User: The target is UPF0248 protein Arcpr_0226 from Archaeoglobi: MKIKEILDKFKWHPNYDISKVTVVYIDRPKGFSEIRGDEIEKAGYKFLYLKSGLMIPVHRVVEIRYDKEVVWRKGDVEKQV

The starting design is an antibody Fv: VH: QVQLVQSGAEVKKPGESVKVSCKASGYPLEIGFIHWVRQAPGQGLEWMGWILLVLGIIQYNEKFKGRVTITADKSTSTAYMELSSLRSEDTAVYYCARSLDLKDYWGQGTTVTVSS VL: DIQMTQSPSSLSASVGDRVTITCKASQNINSYLAWYQQKPGKAPKLLISSDYILQSGVPSRFSGSGSGTDFTLTISSLQPEDFATYFCQQSSSISRTFGQGTKVEIK

Folding the sequences together gives this model.
Amino acid sequence: MKIKEILDKFKWHPNYDISKVTVVYIDRPKGFSEIRGDEIEKAGYKFLYLKSGLMIPVHRVVEIRYDKEVVWRKGDVEKQV
Amino acid sequence: QVQLVQSGAEVKKPGESVKVSCKASGYPLEIGFIHWVRQAPGQGLEWMGWILLVLGIIQYNEKFKGRVTITADKSTSTAYMELSSLRSEDTAVYYCARSLDLKDYWGQGTTVTVSS
Amino acid sequence: DIQMTQSPSSLSASVGDRVTITCKASQNINSYLAWYQQKPGKAPKLLISSDYILQSGVPSRFSGSGSGTDFTLTISSLQPEDFATYFCQQSSSISRTFGQGTKVEIK
């Protein structure tokens, strides 16, 4: 499942709250940054477009959490139902 | 009120399988994670896996190497955990637990006894 | 997998004592750590969730501290009802790992 699809599911599903999503990304050569899902204006396939005007390349995303629990991590193999 | 009610105790022989049910009420099954955790007699807690139904994704503890199957049926609000190729060391209490808004809700536990 | 090591494995203390239980992670887990209490024959009960959030109905004598790899559960004034086994659990990774538990006995 692609990152856009995960984020859109949490954003639009009536029983989920995008503000409980955390996205972790590579922000600089040796660092990581976090953003909340409610800071994202739009998730694209190649970029996350933040309400601040910042654009984050999707390939820099390393982890997604919902309610502090890991949903997706770069390099992990997940099983679909 | 969130409640998790599990199926009753099981006695099994080595090599058989067991399927434990966990019926959720008071909150839609597809919201939040459903975890399975076991505890052998006198031992600590061992995480087996989780399902997140809204995304249709599952994670397993690699220790079980495909012996565990976690499923859910939204129409009956019931999650299932099946453990195959049972061994005597699989004798334990099996719990389902629901993580929701930084809160845990636990089933009452299901005792599975594996003996010849 | 992230290994969680608790110490001590058991302890005995008197009512009113301050009790500390430690949990060490094999790698940095930030503050993604929870503490559970379990009494014999019962399911575990969440005491403190990630970011040291004390759960509703849990007495204020329970507190969590630490970050990174070293974590502490403190019971400031031990009560008779605090006889139980305590587990830490990490949720930093996609899997979860429990510590092996600490049994607290009241003298």

How does it sit?

Reply: Every structure and outcome here comes from prediction, with no binding measured. Numbering runs sequentially along each chain.

Heavy CDR-H2 rests Leu55 against target Met1, Ile6, Lys9 and Phe10, and runs alongside the target's C-terminal tail. CDR-H1 meets the target loop from His13 to Tyr16, while heavy Phe33 covers target Glu69 and Val71. Three salt bridges join heavy Asp101 to target Lys20, light Asp51 to target Lys68, and light Arg96 to target Glu69. This design is the initial reference, and any mutant that outperforms the reference replaces it.

User: What about arginine in place of heavy Leu55 and proline in place of heavy Ile58? The leucine fills that mostly nonpolar patch, and the isoleucine touches target Val81 and makes a backbone hydrogen bond with target Lys79.

Reply: This mutant underperforms badly in silico, with no reliable placement on the target. Arginine brings charge to a greasy surface beside a lysine, and proline cannot donate a backbone hydrogen bond. Either could be responsible.

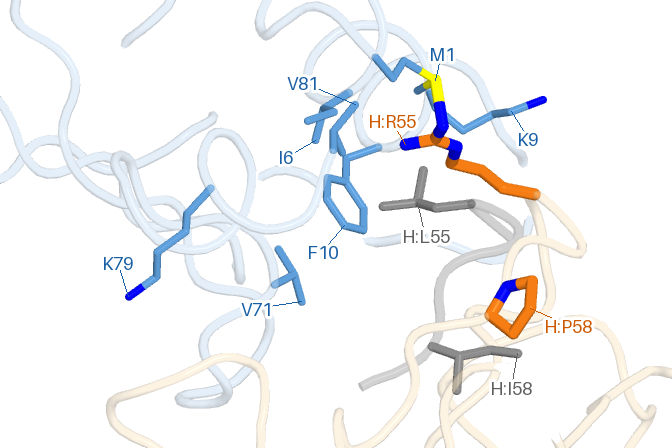
Arginine at heavy 55 and proline at heavy 58 near target Ile6, Phe10 and Lys79, with old side chains gray, new ones orange and target residues blue. These views use one predicted model apiece and draw its polar contacts as dashes; the text follows the consensus of the predictions, so the two can differ.

User: And valine in place of heavy Ile31, which touches target Asn15, with aspartate in place of heavy Gly56, whose backbone bonds to target Val81?

Reply: The pair is expected to help and becomes the reference. Valine still meets Asn15, while aspartate keeps the backbone bond and adds packing against Val81. That extra contact may contribute, although hydrogen bonds to target His13 and Val77 are lost elsewhere.

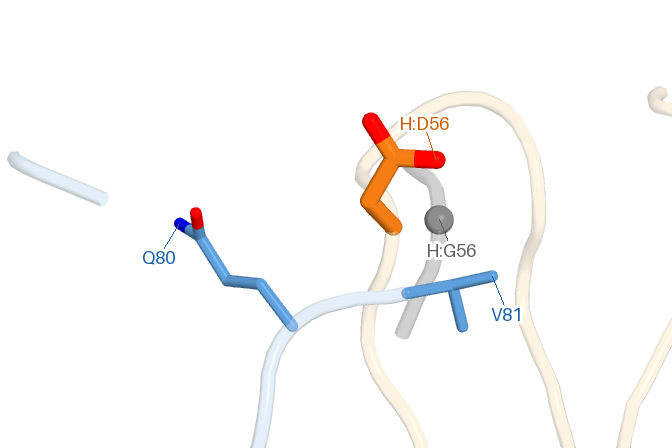
Aspartate in place of heavy Gly56, with target Gln80 and Val81.

User: Take phenylalanine in place of heavy Leu100, alanine in place of light Ser92 and glycine in place of light Ser93. Leu100 has no lasting contact, Ser92 has a backbone hydrogen bond with target Arg65, and Ser93 only grazes the target.

Reply: This mutant outperforms in silico, so all three carry forward. Phe100 reaches from CDR-H3 to target Tyr16 and Tyr66, Ala92 keeps the backbone bond, and Gly93 stays marginal. An aromatic ring meeting two tyrosines is the likeliest gain, though it is not isolated.

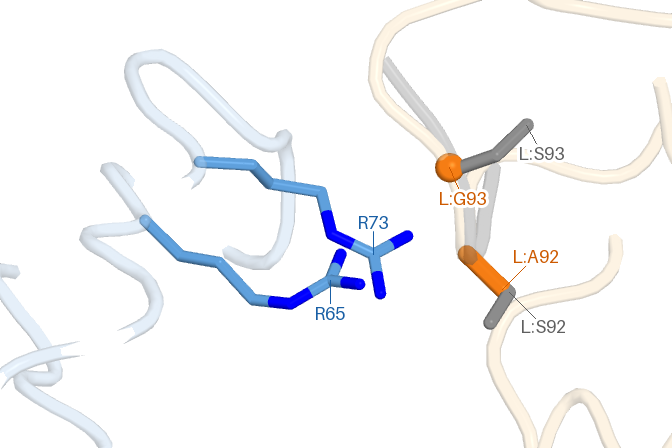
Alanine at light 92 and glycine at light 93, with target Arg65 and Arg73.

User: Suppose glycine returns in place of heavy Asp56, and leucine in place of heavy Phe100, which pack against target Val81 and the two tyrosines respectively?

Reply: Reverting them is expected to hurt. Gly56 makes its backbone bond to Val81 and neighboring tail contacts return, but Leu100 loses both tyrosines. This suggests that at least one of the replaced side chains matters.

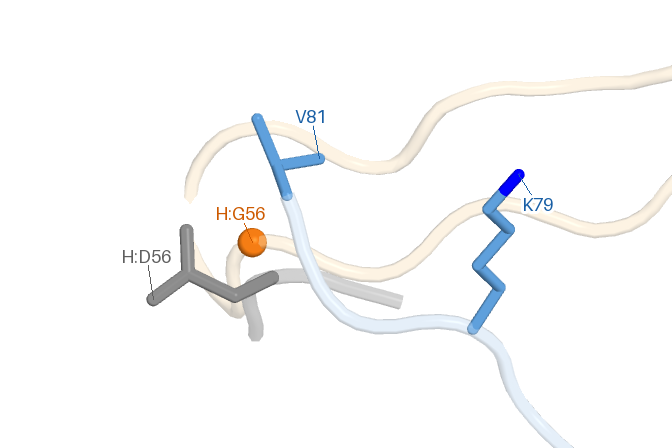
Glycine in place of heavy Asp56, with target Lys79 and Val81.

User: How about tyrosine in place of heavy Phe33, over target Glu69 and Val71, and threonine in place of light Ala92, which bonds to target Arg65?

Reply: It underperforms by a wide margin in silico. Tyr33 keeps the packing and adds a hydrogen bond to the backbone of target Val70. Thr92 has a backbone bond with target Arg73 instead of Arg65, and heavy Glu30 loses its bond to target Tyr16. Branched threonine may shift CDR-L3, but the contacts leave the size of the drop unexplained.

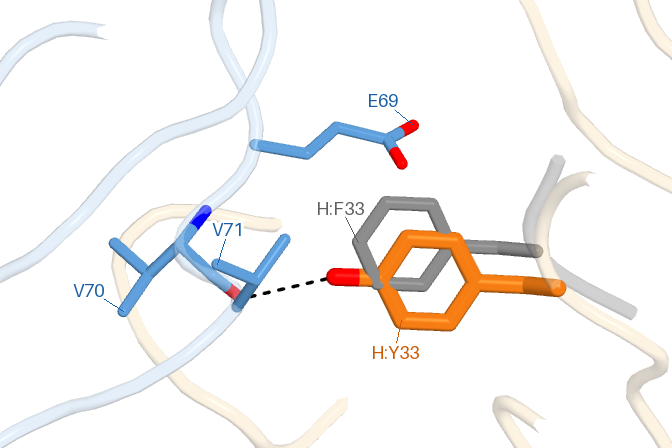
Tyrosine in place of heavy Phe33, with target Glu69, Val70 and Val71.

User: What of threonine in place of heavy Ile58, now against target Gln80 and Val81, and asparagine in place of light Asp51, the partner of target Lys68?

Reply: These mutations are expected to hurt. Neither new residue holds a steady contact. Neutral asparagine cannot form the salt bridge and threonine offers less nonpolar surface, so both plausibly cost something.

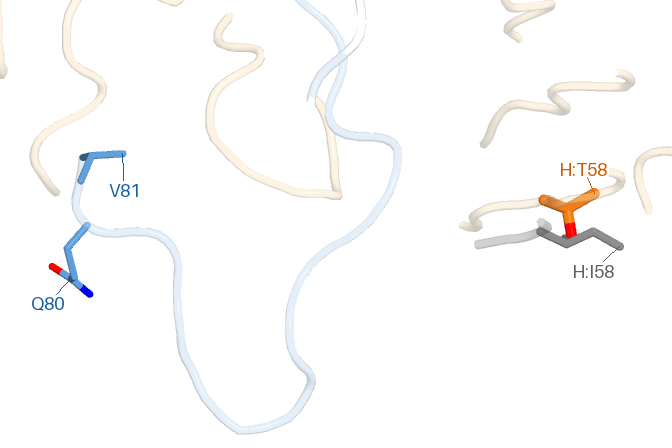
Threonine in place of heavy Ile58, with target Gln80 and Val81.

User: Consider isoleucine in place of heavy Val31, beside target Asn15, and tyrosine in place of light Ala92, beside target Arg65.

Reply: In silico, the mutant underperforms. Ile31 still touches Asn15, and Tyr92 has backbone bonds with target Arg65 and Arg73, while light Ile94 slips off target Trp72. Since position 92 interacts through its backbone, a large ring there may offer little, but the cause is unclear.

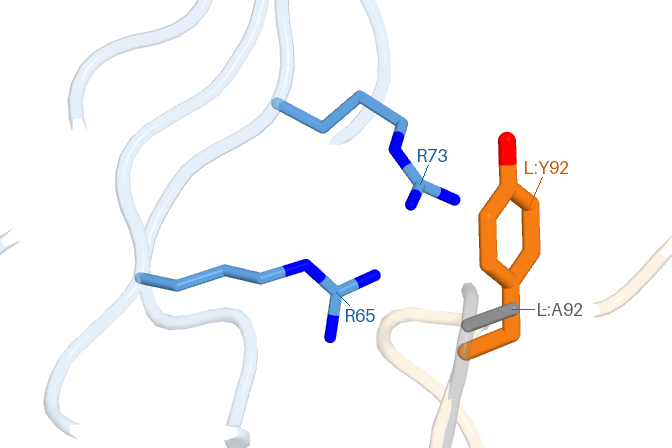
Tyrosine in place of light Ala92, with target Arg65 and Arg73.

User: And phenylalanine in place of heavy Leu102, which touches target Asp67, with lysine in place of light Arg96, which pairs with target Glu69?

Reply: The prediction is essentially unchanged, and the reference stays. Phe102 reaches target Lys68 as well as Asp67, and Lys96 preserves the salt bridge, though light Ile94 loses its packing. Either positive side chain seems able to serve Glu69.

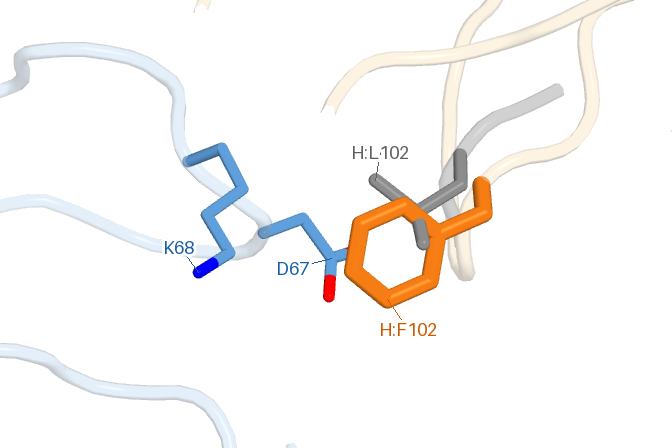
Phenylalanine in place of heavy Leu102, with target Asp67 and Lys68.

User: At those same contacts, what about isoleucine in place of heavy Leu102 and tyrosine in place of light Arg96?

Reply: That combination is expected to hurt severely. Ile102 only brushes target Asp67. Tyr96 hydrogen-bonds to target Glu69 and the Val70 backbone, but the salt bridge is gone, and heavy Phe100 leaves both target tyrosines. Given the lysine result, the missing charge is a likely cause, though isoleucine may share the blame.

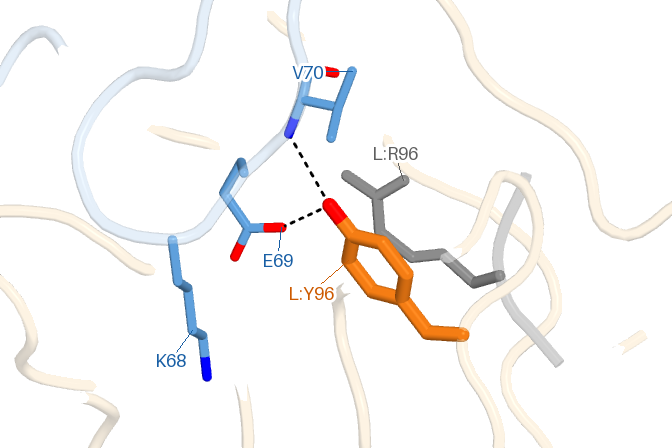
Tyrosine in place of light Arg96, with target Lys68, Glu69 and Val70.

User: Take tryptophan in place of heavy Phe33, on target Glu69 and Val71, and phenylalanine in place of light Tyr32, on target Arg65 and Lys68.

Reply: This mutant comes out level in silico and is not kept. Trp33 adds packing on target Tyr66 and a bond to the Val70 backbone, while Phe32 keeps both contacts, suggesting that its hydroxyl is dispensable. Because tryptophan is larger than tyrosine and makes the same backbone contact, neither bulk nor that bond readily explains the earlier Tyr33 mutant.

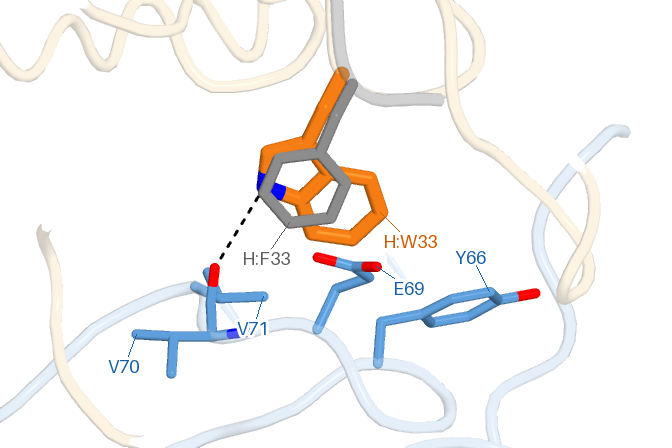
Tryptophan in place of heavy Phe33, with target Tyr66, Glu69, Val70 and Val71.

User: How does asparagine fare in place of heavy Val31, on target Asn15, with leucine in place of heavy Gln59, which skims target Asp76 and Val77?

Reply: The pair underperforms in silico. Asn31 adds a hydrogen bond to Asn15 and Leu59 stays peripheral, while heavy Leu55 loses target Val71 and light Ile94 loses target Trp72. The new bond may gain little if it merely replaces bonds to water.

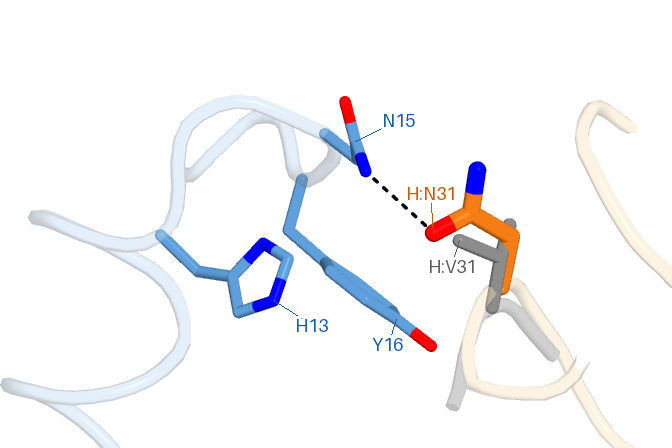
Asparagine in place of heavy Val31, with target His13, Asn15 and Tyr16.

User: What about tyrosine in place of heavy Phe33, serine in place of light Tyr32 and phenylalanine in place of light Arg96? Between them, the old residues engage target Arg65, Lys68, Glu69 and Val71.

Reply: They are expected to hurt greatly, and no dependable binding position emerges. Serine removes the ring against Arg65 and Lys68, and phenylalanine cannot balance the charge of Glu69. Both are plausible causes, and Tyr33 cannot be cleared.

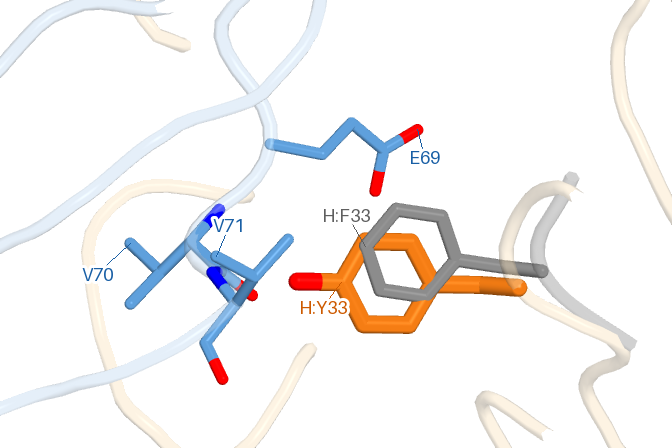
Tyrosine in place of heavy Phe33, overlaid on the reference pose, with target Glu69, Val70 and Val71.

User: And glutamate in place of heavy Asp56, against target Val81, with asparagine in place of heavy Ser99, which currently has no stable contact?

Reply: The mutant underperforms heavily in silico. Glu56 scarcely reaches Val81, Asn99 finds no steady partner, and light Tyr32 loses target Lys68. These modest changes do not account for so large a drop.

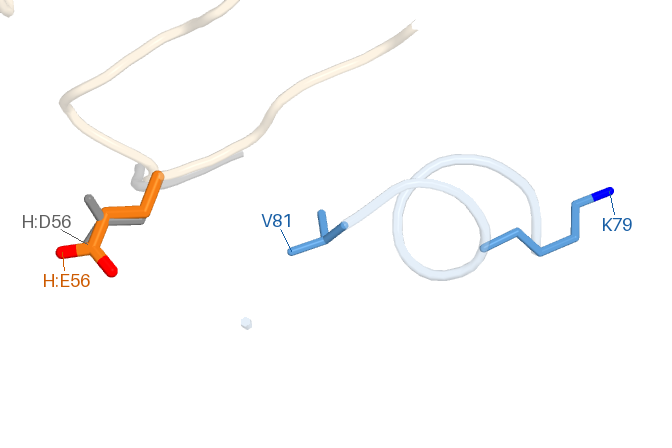
Glutamate in place of heavy Asp56, with target Lys79 and Val81.

User: Consider tyrosine in place of heavy Leu52, methionine in place of heavy Ser99 and alanine in place of light Ser91. Leu52 packs against target Val71, and the serines make little or no contact.

Reply: A large loss is predicted: the mutant underperforms without settling convincingly on the target. Tyrosine may crowd Val71. Both mutants that enlarge Ser99 fare very poorly, hinting at limited room there, though neither isolates it.

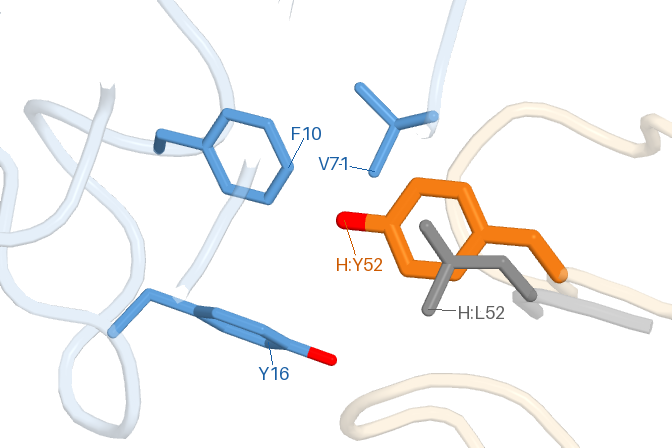
Tyrosine in place of heavy Leu52, overlaid on the reference pose, with target Phe10, Tyr16 and Val71.

User: What about serine in place of heavy Ile57, on target Val77, and leucine in place of light Ile94, on target Val70, Trp72 and Val77?

Reply: This mutant outperforms in silico and becomes the reference. Ser57 only grazes target Val71, Leu94 packs against target Val70 and Arg73, and heavy Val54 trades target His13 for Lys9. Leucine may fit that target strand better, but the contacts give no clear explanation.

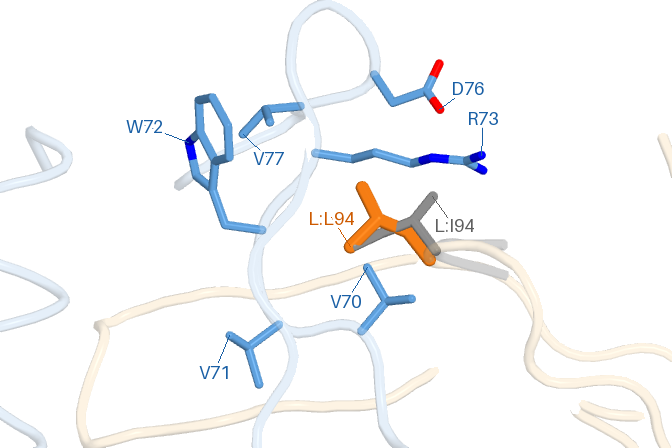
Leucine in place of light Ile94, with target Val70, Trp72, Arg73 and Val77.

User: Which design is best overall, and what does this target want?

Reply: The best is that latest reference: VH: QVQLVQSGAEVKKPGESVKVSCKASGYPLEVGFIHWVRQAPGQGLEWMGWILLVLDSIQYNEKFKGRVTITADKSTSTAYMELSSLRSEDTAVYYCARSFDLKDYWGQGTTVTVSS VL: DIQMTQSPSSLSASVGDRVTITCKASQNINSYLAWYQQKPGKAPKLLISSDYILQSGVPSRFSGSGSGTDFTLTISSLQPEDFATYFCQQSAGLSRTFGQGTKVEIK

It carries heavy Val31, Asp56, Ser57 and Phe100, and light Ala92, Gly93 and Leu94. It far outperforms the start in silico, with a confidently predicted interface.

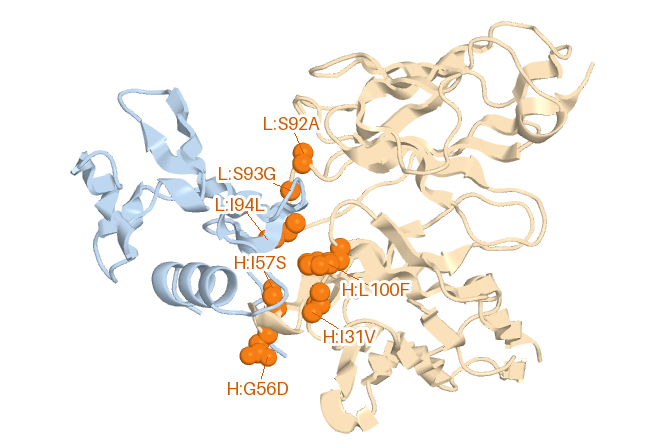
The final complex, with the target pale blue, the binder pale orange and side chains that differ from the start as orange spheres.

The predictions favor nonpolar side chains at heavy 52 and 55, covering target Val71, Met1, Ile6 and Phe10, and at light 94, against target Val70. They favor aromatic rings at heavy 100 for target Tyr16 and Tyr66, at heavy 33 for target Glu69 and Val71, and at light 32 for target Arg65. Charges should stay matched, with a positive residue at light 96 for target Glu69 and acids at light 51 and heavy 101 for target Lys68 and Lys20. Steady contact with the target's tail appears optional, since the best design has none.

Because mutations come in groups, the cautions are inferences. The predictions disfavor neutralizing light 51 or 96, putting charge at heavy 55 or proline at heavy 58, and enlarging heavy 52, heavy 99 or light 92. An added hydrogen bond is no assurance of better predicted binding.